Q: How does a binder grip a surface where acidic side chains crowd around a few hydrophobic ones? That is the problem posed by this site on transcription elongation factor 1 homolog, from Protostomia.

The target sequence: MGRRRSKRKPPPKRKNIEPLETQFNCPFCNHERSCEVKMDRQRNTGRITCRVCLEDFQTAINYLSEAIDVYSDWIDACESANQ

The starting minibinder, 65 residues long: DLREKIRELRVEMHHNFQKRIKEIGKIANGEARKAAFKEAVAEFKSYRAKIKALKEELEREEAES

The predicted pose of the binder on its target:
Amino acid sequence: MGRRRSKRKPPPKRKNIEPLETQFNCPFCNHERSCEVKMDRQRNTGRITCRVCLEDFQTAINYLSEAIDVYSDWIDACESANQ
Amino acid sequence: DLREKIRELRVEMHHNFQKRIKEIGKIANGEARKAAFKEAVAEFKSYRAKIKALKEELEREEAES
């Protein structure tokens, strides 16, 4: 078996792979990309709000937090409330 | 690199869970919908746990520098 493909070096590291999403599907109304996260790093708070059903949630964040982490905390809170 | 691993897990978690939520919205039966949501959340929590562990490790490394 000869060389069927070139030995391609991996491309250089990208500056950014992909930006993380800041809009999410609502777990209550299931409307697509209806939930938006706002990160207030001065107050160390993140807020997520659905524009369709108007459910909202606020949680504490830190320098490693991203919009998806706020959404994740919201999902955990939703599950806990149904206990 | 811990930052890169965290980013990859976040992207994967986001993609999978958003897909699940979209599919759940099409379920008409309330009991089936509730069961599907619980399954999606269980998978989601698995990703969250991995991300949390890596975030804690990253915080330790940065505190040492």

A: The binder meets the site with two helices, and each mutant is compared with the working design, the best one so far. All structures and effects here are computed, and none has been confirmed by experiment.

Q: What comes of changing the binder's lysine 22 to valine, arginine 33 to leucine and glutamate 59 to tyrosine?

A: Predicted binding is weaker. The original residues make a salt bridge to target Glu32 and hydrogen bonds to target Asn30 and Asn62, respectively. Losing these may matter, but the mutant cannot be placed reliably.

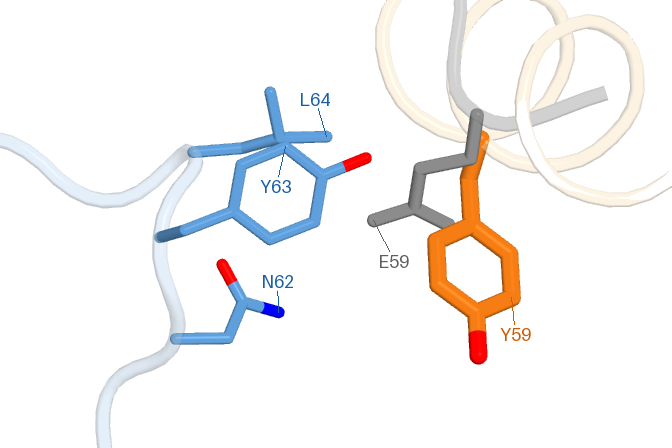
Glutamate 59 to tyrosine, with the old side chain gray, the new one orange, and target Asn62, Tyr63 and Leu64 blue. In every panel, a dashed line is a polar contact in that particular model; only those that persist from model to model count as bonds in the text.

Q: And arginine 10 to glutamate, isoleucine 21 to lysine and leucine 58 to methionine?

A: Computed binding goes down sharply. Binder Arg10 pairs with target Asp69 and lies against Glu66, so a glutamate there could be repelled. With three mutations and an uncertain binding geometry, that remains an inference.

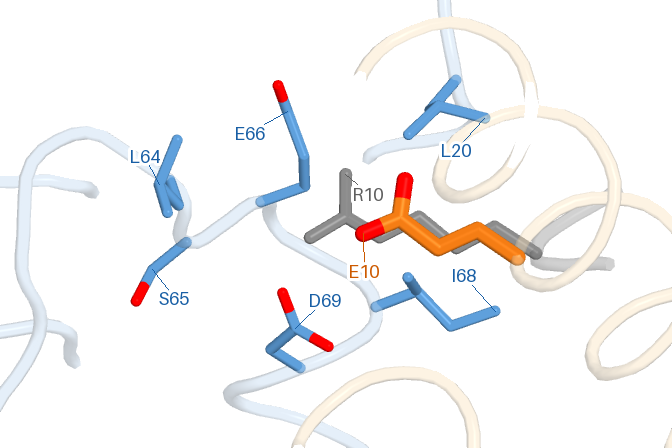
Arginine 10 to glutamate, near target Glu66, Ile68 and Asp69.

Q: What about arginine 10 to glutamine with isoleucine 24 to glutamate?

A: Predicted binding is about the same, so the starting design stays. Gln10 gives up the salt bridge and only grazes target Glu66, while either residue at binder position 24 just brushes target Asn30. The contacts do not explain why the loss costs so little.

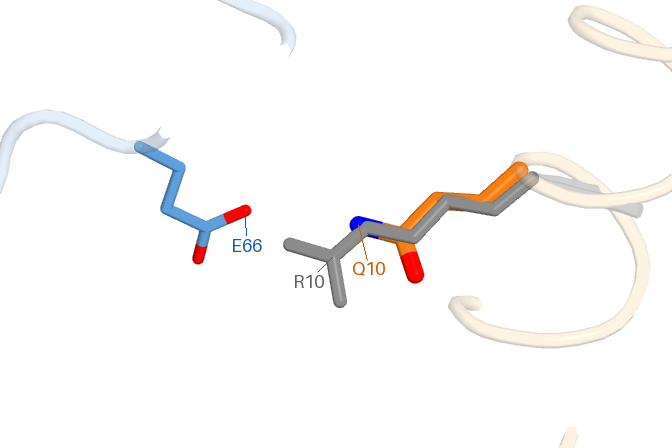
Arginine 10 to glutamine near target Glu66, with the old binder overlaid on the new pose.

Q: Isoleucine 24 to arginine and glycine 25 to proline?

A: This mutant underperforms in silico. Both original residues only skim target Asn30, and no dependable arrangement emerges for their replacements. Proline lacks a backbone amide hydrogen and may disturb the first helix.

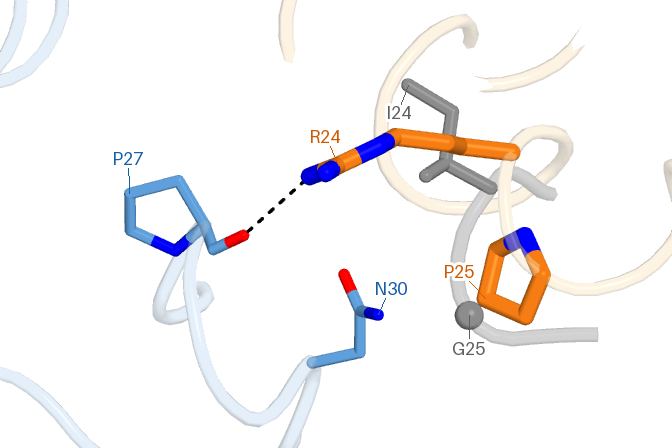
Isoleucine 24 to arginine and glycine 25 to proline, near target Pro27 and Asn30.

Q: In the second helix, how do phenylalanine 44 to leucine, lysine 45 to arginine and lysine 55 to methionine fare?

A: Predicted binding is much stronger, and this becomes the working design. Leu44 keeps the packing against target Ser72 and Ile75. Where Lys45 paired with target Glu79, Arg45 rests against it, forms a salt bridge to Asp76, and hydrogen-bonds to Ser80 and the Asp76 backbone. Met55 stays on target Leu64 but loses a salt bridge to Asp69. Arginine's ability to reach several partners plausibly helps, though no mutation is isolated.

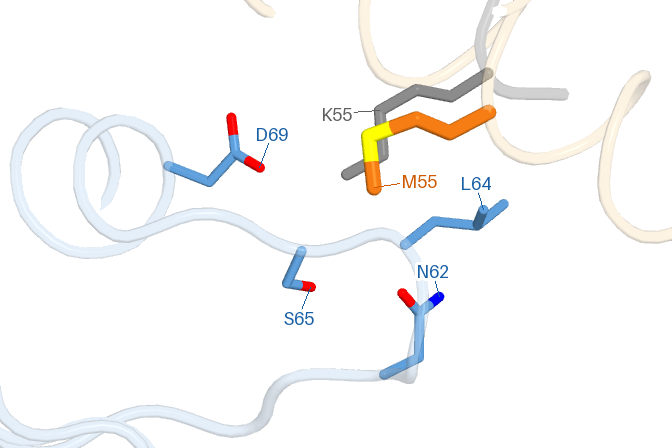
Lysine 55 to methionine, near target Leu64 and Asp69.

Q: What does lysine 38 to serine do alone?

A: Computed binding goes up, and the serine is kept. The lysine hardly reaches target Glu79, whereas Ser38 hydrogen-bonds to it. A short hydroxyl group seems better placed here than a long, flexible amine, even though binder Lys22 loses its salt bridge elsewhere.

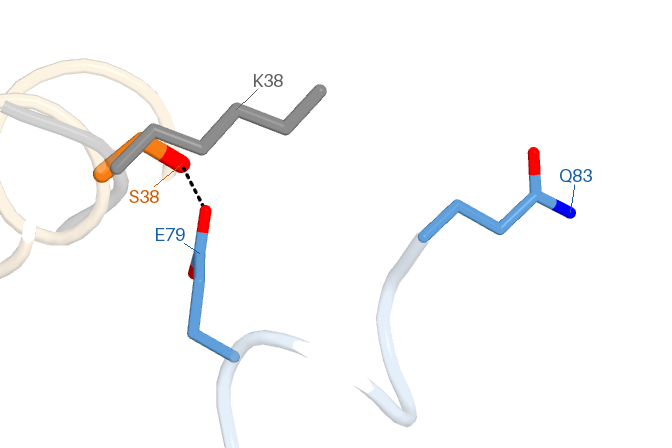
Lysine 38 to serine, near target Glu79 and Gln83.

Q: And lysine 22 to isoleucine, serine 46 to arginine and lysine 52 to histidine?

A: Together they are predicted to boost binding, and all are carried forward. Ile22 grazes target Asn25 and Glu32, His52 grazes target Asp73, and Arg46 has no lasting partner. Binder Gln18 regains a hydrogen bond to the backbone of target Asn25, but the direct contacts explain little.

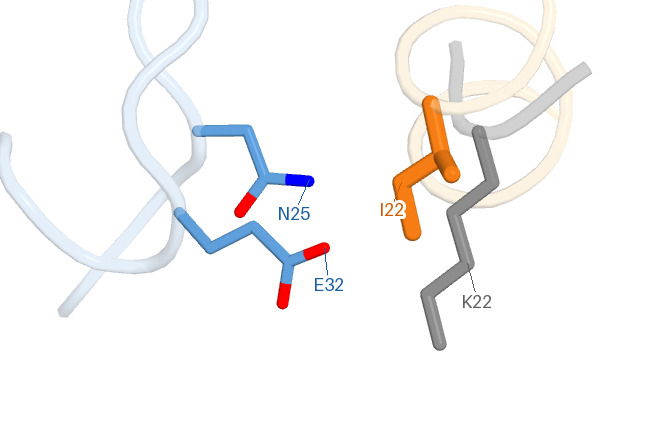
Lysine 22 to isoleucine, near target Asn25 and Glu32.

Q: Isoleucine 22 to tryptophan with phenylalanine 37 to valine?

A: The pair is expected to hurt binding. Binder Phe37 lies against target Glu79, while neither new residue holds a contact. Binder Gln18 also loses hydrogen bonds to the target's Tyr71 and Asn25 backbone, suggesting a wider disturbance.

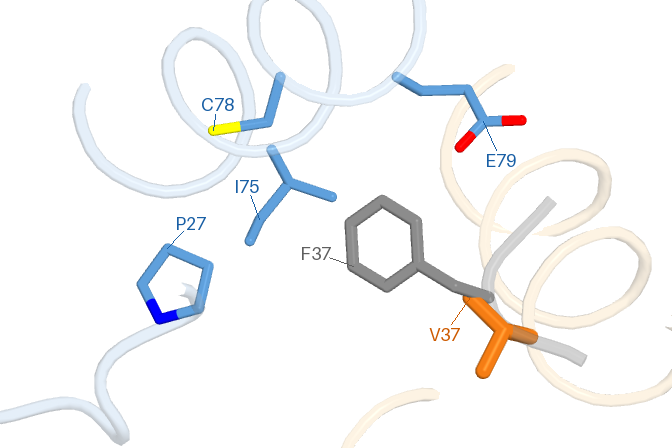
Phenylalanine 37 to valine, near target Pro27 and Glu79.

Q: How about lysine 34 to asparagine, arginine 45 to threonine and arginine 48 to histidine?

A: Predicted binding is far weaker. Binder position 34 is unengaged either way. Thr45 retains only a hydrogen bond to target Asp76, and His48 packs against the target without Arg48's salt bridges to Asp73 and Asp76. Shorter, largely neutral side chains probably serve this acidic patch poorly.

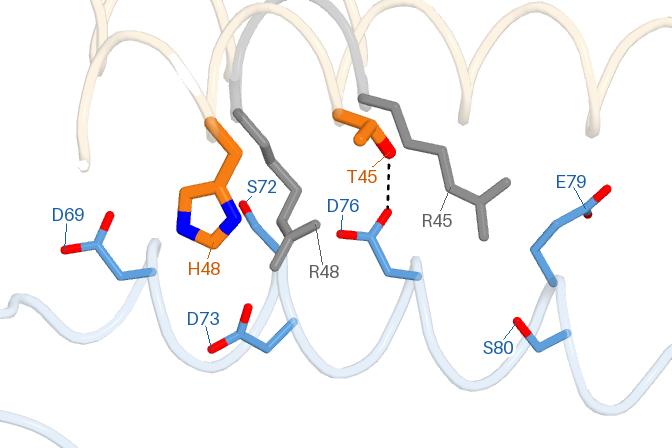
Arginine 48 to histidine and arginine 45 to threonine, near target Asp73, Asp76 and Glu79.

Q: What does arginine 10 to glutamine do by itself in this working design?

A: Computed binding goes down steeply. Arg10 pairs with target Asp69, hydrogen-bonds to the Leu64 backbone and lies against Glu66 and Ile68. Gln10 manages just a hydrogen bond to Asp69. Since the same mutation is tolerated alongside Glu24 in the starting binder, its cost apparently depends on the surrounding sequence.

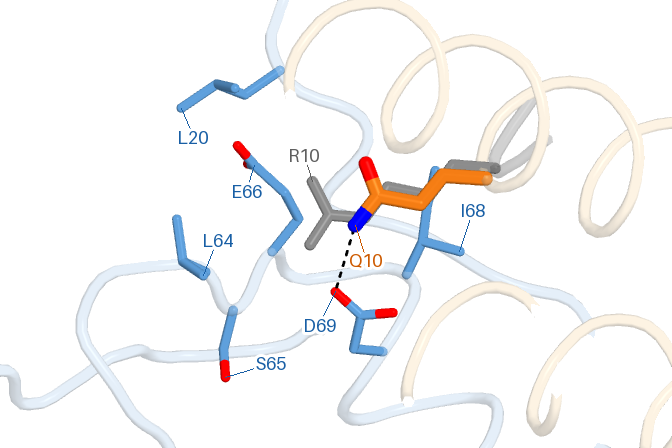
Arginine 10 to glutamine, near target Leu64, Glu66, Ile68 and Asp69.

Q: Arginine 48 to methionine and leucine 58 to valine?

A: They are predicted to diminish binding. Val58 still meets target Leu64, and Met48 still meets target Ser72, but the salt bridges to Asp73 and Asp76 vanish. The missing charge is a likely cause.

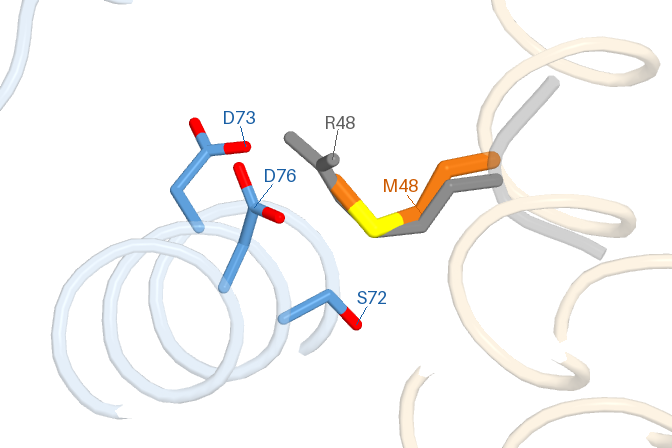
Arginine 48 to methionine, near target Ser72, Asp73 and Asp76.

Q: And phenylalanine 37 to isoleucine alone?

A: It underperforms badly in silico. Ile37 scarcely reaches target Glu79, where the ring sits snugly, and binder Gln18 loses contacts with target Asn25 and Tyr71, as in the valine mutant. The ring's reach may help seat both helices in a way that smaller, branched side chains cannot.

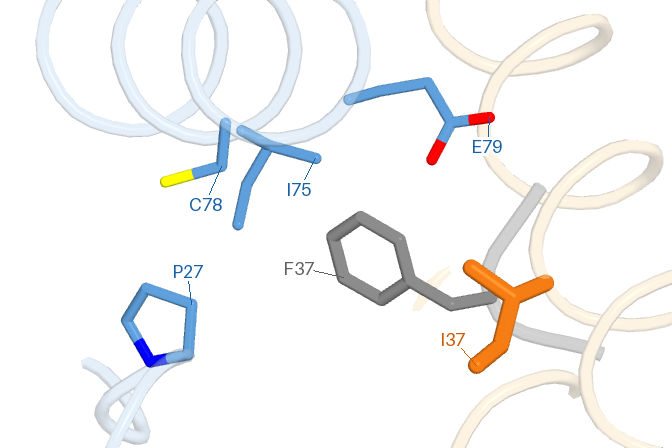
Phenylalanine 37 to isoleucine, near target Pro27, Ile75 and Glu79.

Q: What of arginine 48 to leucine, isoleucine 51 to valine and leucine 58 to alanine?

A: Predicted binding is much weaker. Leu48 touches target Ser72 but cannot pair with the aspartates, and Ala58 mostly withdraws from target Leu64. Val51, like isoleucine, only skims target Asp69. Lost charge and lost packing may both contribute.

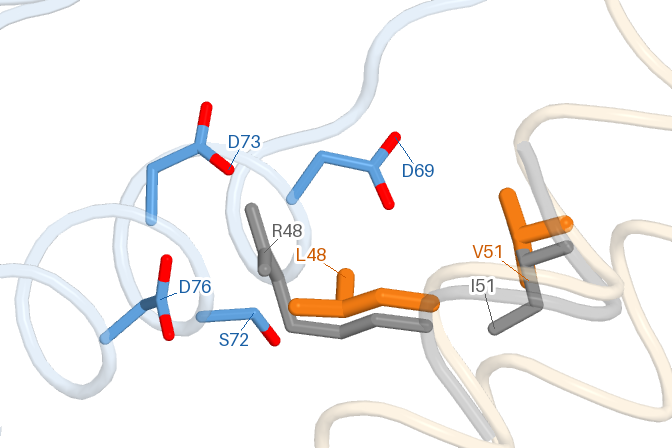
Arginine 48 to leucine and isoleucine 51 to valine, near target Asp69, Ser72, Asp73 and Asp76.

Q: Leucine 44 to lysine?

A: That is expected to hurt binding greatly. Lys44 still lies against target Ser72 and Ile75 and even adds a salt bridge to Asp76, but binder Met13 and Gln18 lose contacts. Burying a charge beside Ile75 probably costs more than the new pairing repays.

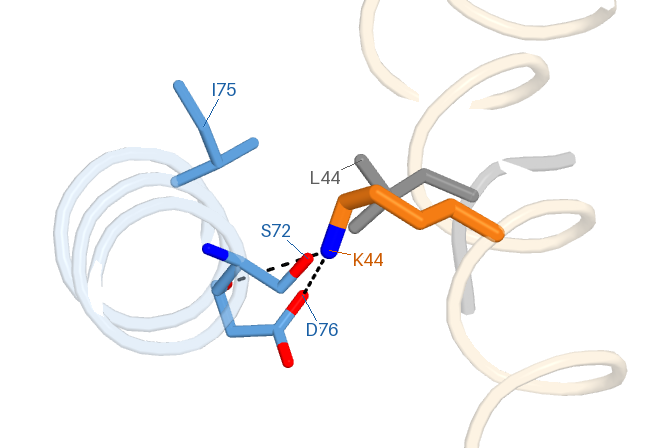
Leucine 44 to lysine, near target Ser72, Ile75 and Asp76.

Q: How do phenylalanine 37 to isoleucine, serine 38 to asparagine and arginine 48 to alanine fare?

A: Computed binding goes down a long way. Binder positions 37 and 38 largely let go of target Glu79, and Ala48 loses the salt bridges. Ile37 is very costly alone, so the share of the others is unclear.

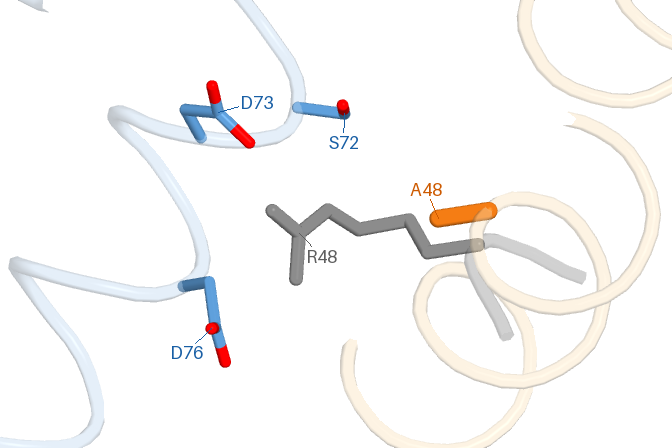
Arginine 48 to alanine, near target Ser72, Asp73 and Asp76.

Q: Arginine 10 to lysine, lysine 34 to arginine and glutamate 62 to aspartate?

A: Predicted binding is essentially unchanged, and the working design stays. Lys10 keeps the bonds to target Asp69 and the Leu64 backbone and adds a salt bridge to Glu66, so either cation seems to serve. Binder Arg34 finds no regular partner, and Asp62 preserves the hydrogen bond to target Tyr63.

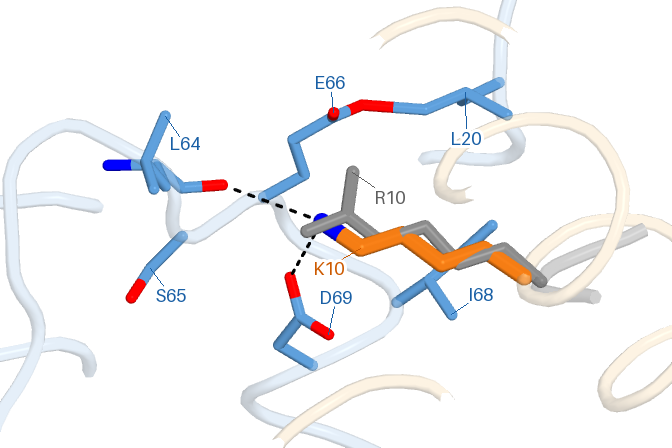
Arginine 10 to lysine, near target Leu64, Glu66 and Asp69.

Q: And isoleucine 21 to leucine with glutamate 62 to aspartate?

A: This mutant outperforms the working design in silico and replaces it. Leu21 keeps the contact with target Asn25 and also reaches Pro27. Asp62 still hydrogen-bonds to target Tyr63, with less packing. Since Asp62 also appears in the preceding neutral mutant, leucine's different branching is the likelier contributor, though it is not tested alone.

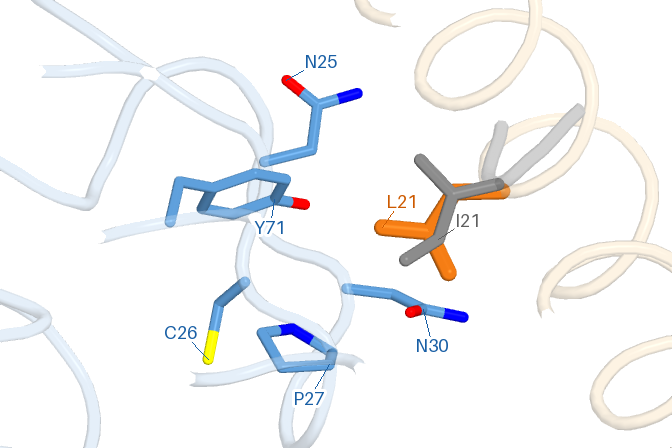
Isoleucine 21 to leucine, near target Asn25 and Pro27.

Q: What about histidine 14 to glycine, leucine 44 to methionine and arginine 48 to lysine?

A: Computed binding holds about level, and none is adopted. Met44 packs where leucine does, and Lys48 keeps the salt bridges to target Asp73 and Asp76. Gly14 sheds most of histidine's contact with target Glu21, Phe24 and Ile68, a loss that may be minor or offset elsewhere.

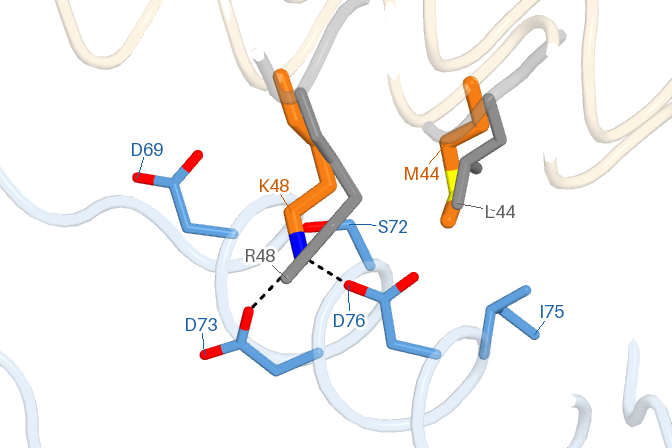
Arginine 48 to lysine and leucine 44 to methionine, near target Asp73, Ile75 and Asp76.

Q: Arginine 7 to histidine, arginine 45 to lysine and aspartate 62 to glutamate?

A: They are predicted to diminish binding severely. His7 escapes the like charge of target Lys15 and gains packing, as does Glu62. But Lys45 keeps only the salt bridge to target Asp76, and binder Leu21 loses its hold on target Asn25 and Pro27. Charge alone may be insufficient at position 45.

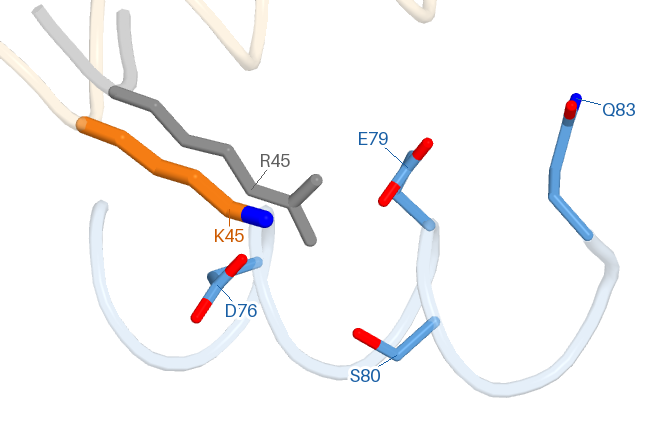
Arginine 45 to lysine, near target Asp76, Glu79 and Ser80.

Q: Which design comes out best overall?

A: The working design that gains Leu21 and Asp62, on top of Ile22, Ser38, Leu44, Arg45, Arg46, His52 and Met55. Its predicted binding is far stronger than the starting binder's, and its interface is modelled with confidence.

Its sequence: DLREKIRELRVEMHHNFQKRLIEIGKIANGEARKAAFSEAVAELRRYRAKIHALMEELEREDAES

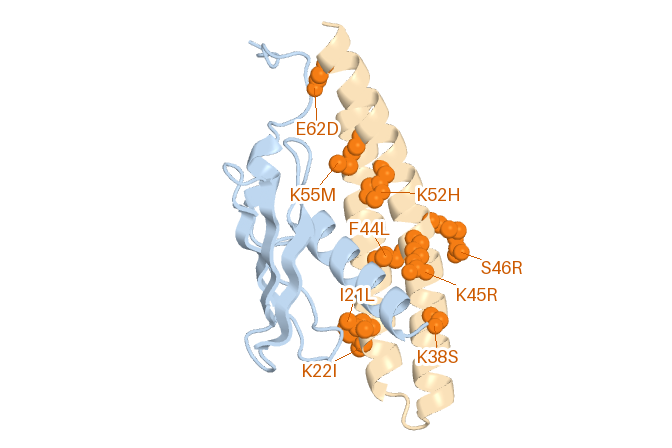
The final complex, with the target pale blue, the binder pale orange and the mutated side chains as orange spheres.

Q: So what does this target want from a binder?

A: The predictions favor positive charges placed against particular acids: arginine or lysine at binder position 10 for target Asp69, either at 48 for Asp73 and Asp76, and probably arginine at 45 to span Asp76, Glu79 and Ser80. They also favor binder Phe37 and Ser38 at target Glu79, an uncharged hydrophobic residue at 44 against Ile75, and leucine at 21 against Pro27. Binder Met55 and Leu58 cover target Leu64, though their roles are not isolated.

They argue against neutral residues at 48, smaller branched ones at 37 and, less certainly, glutamate at 10 or proline at 25. Even on so acidic a surface, a charge at 44 is best avoided, salt bridge or not.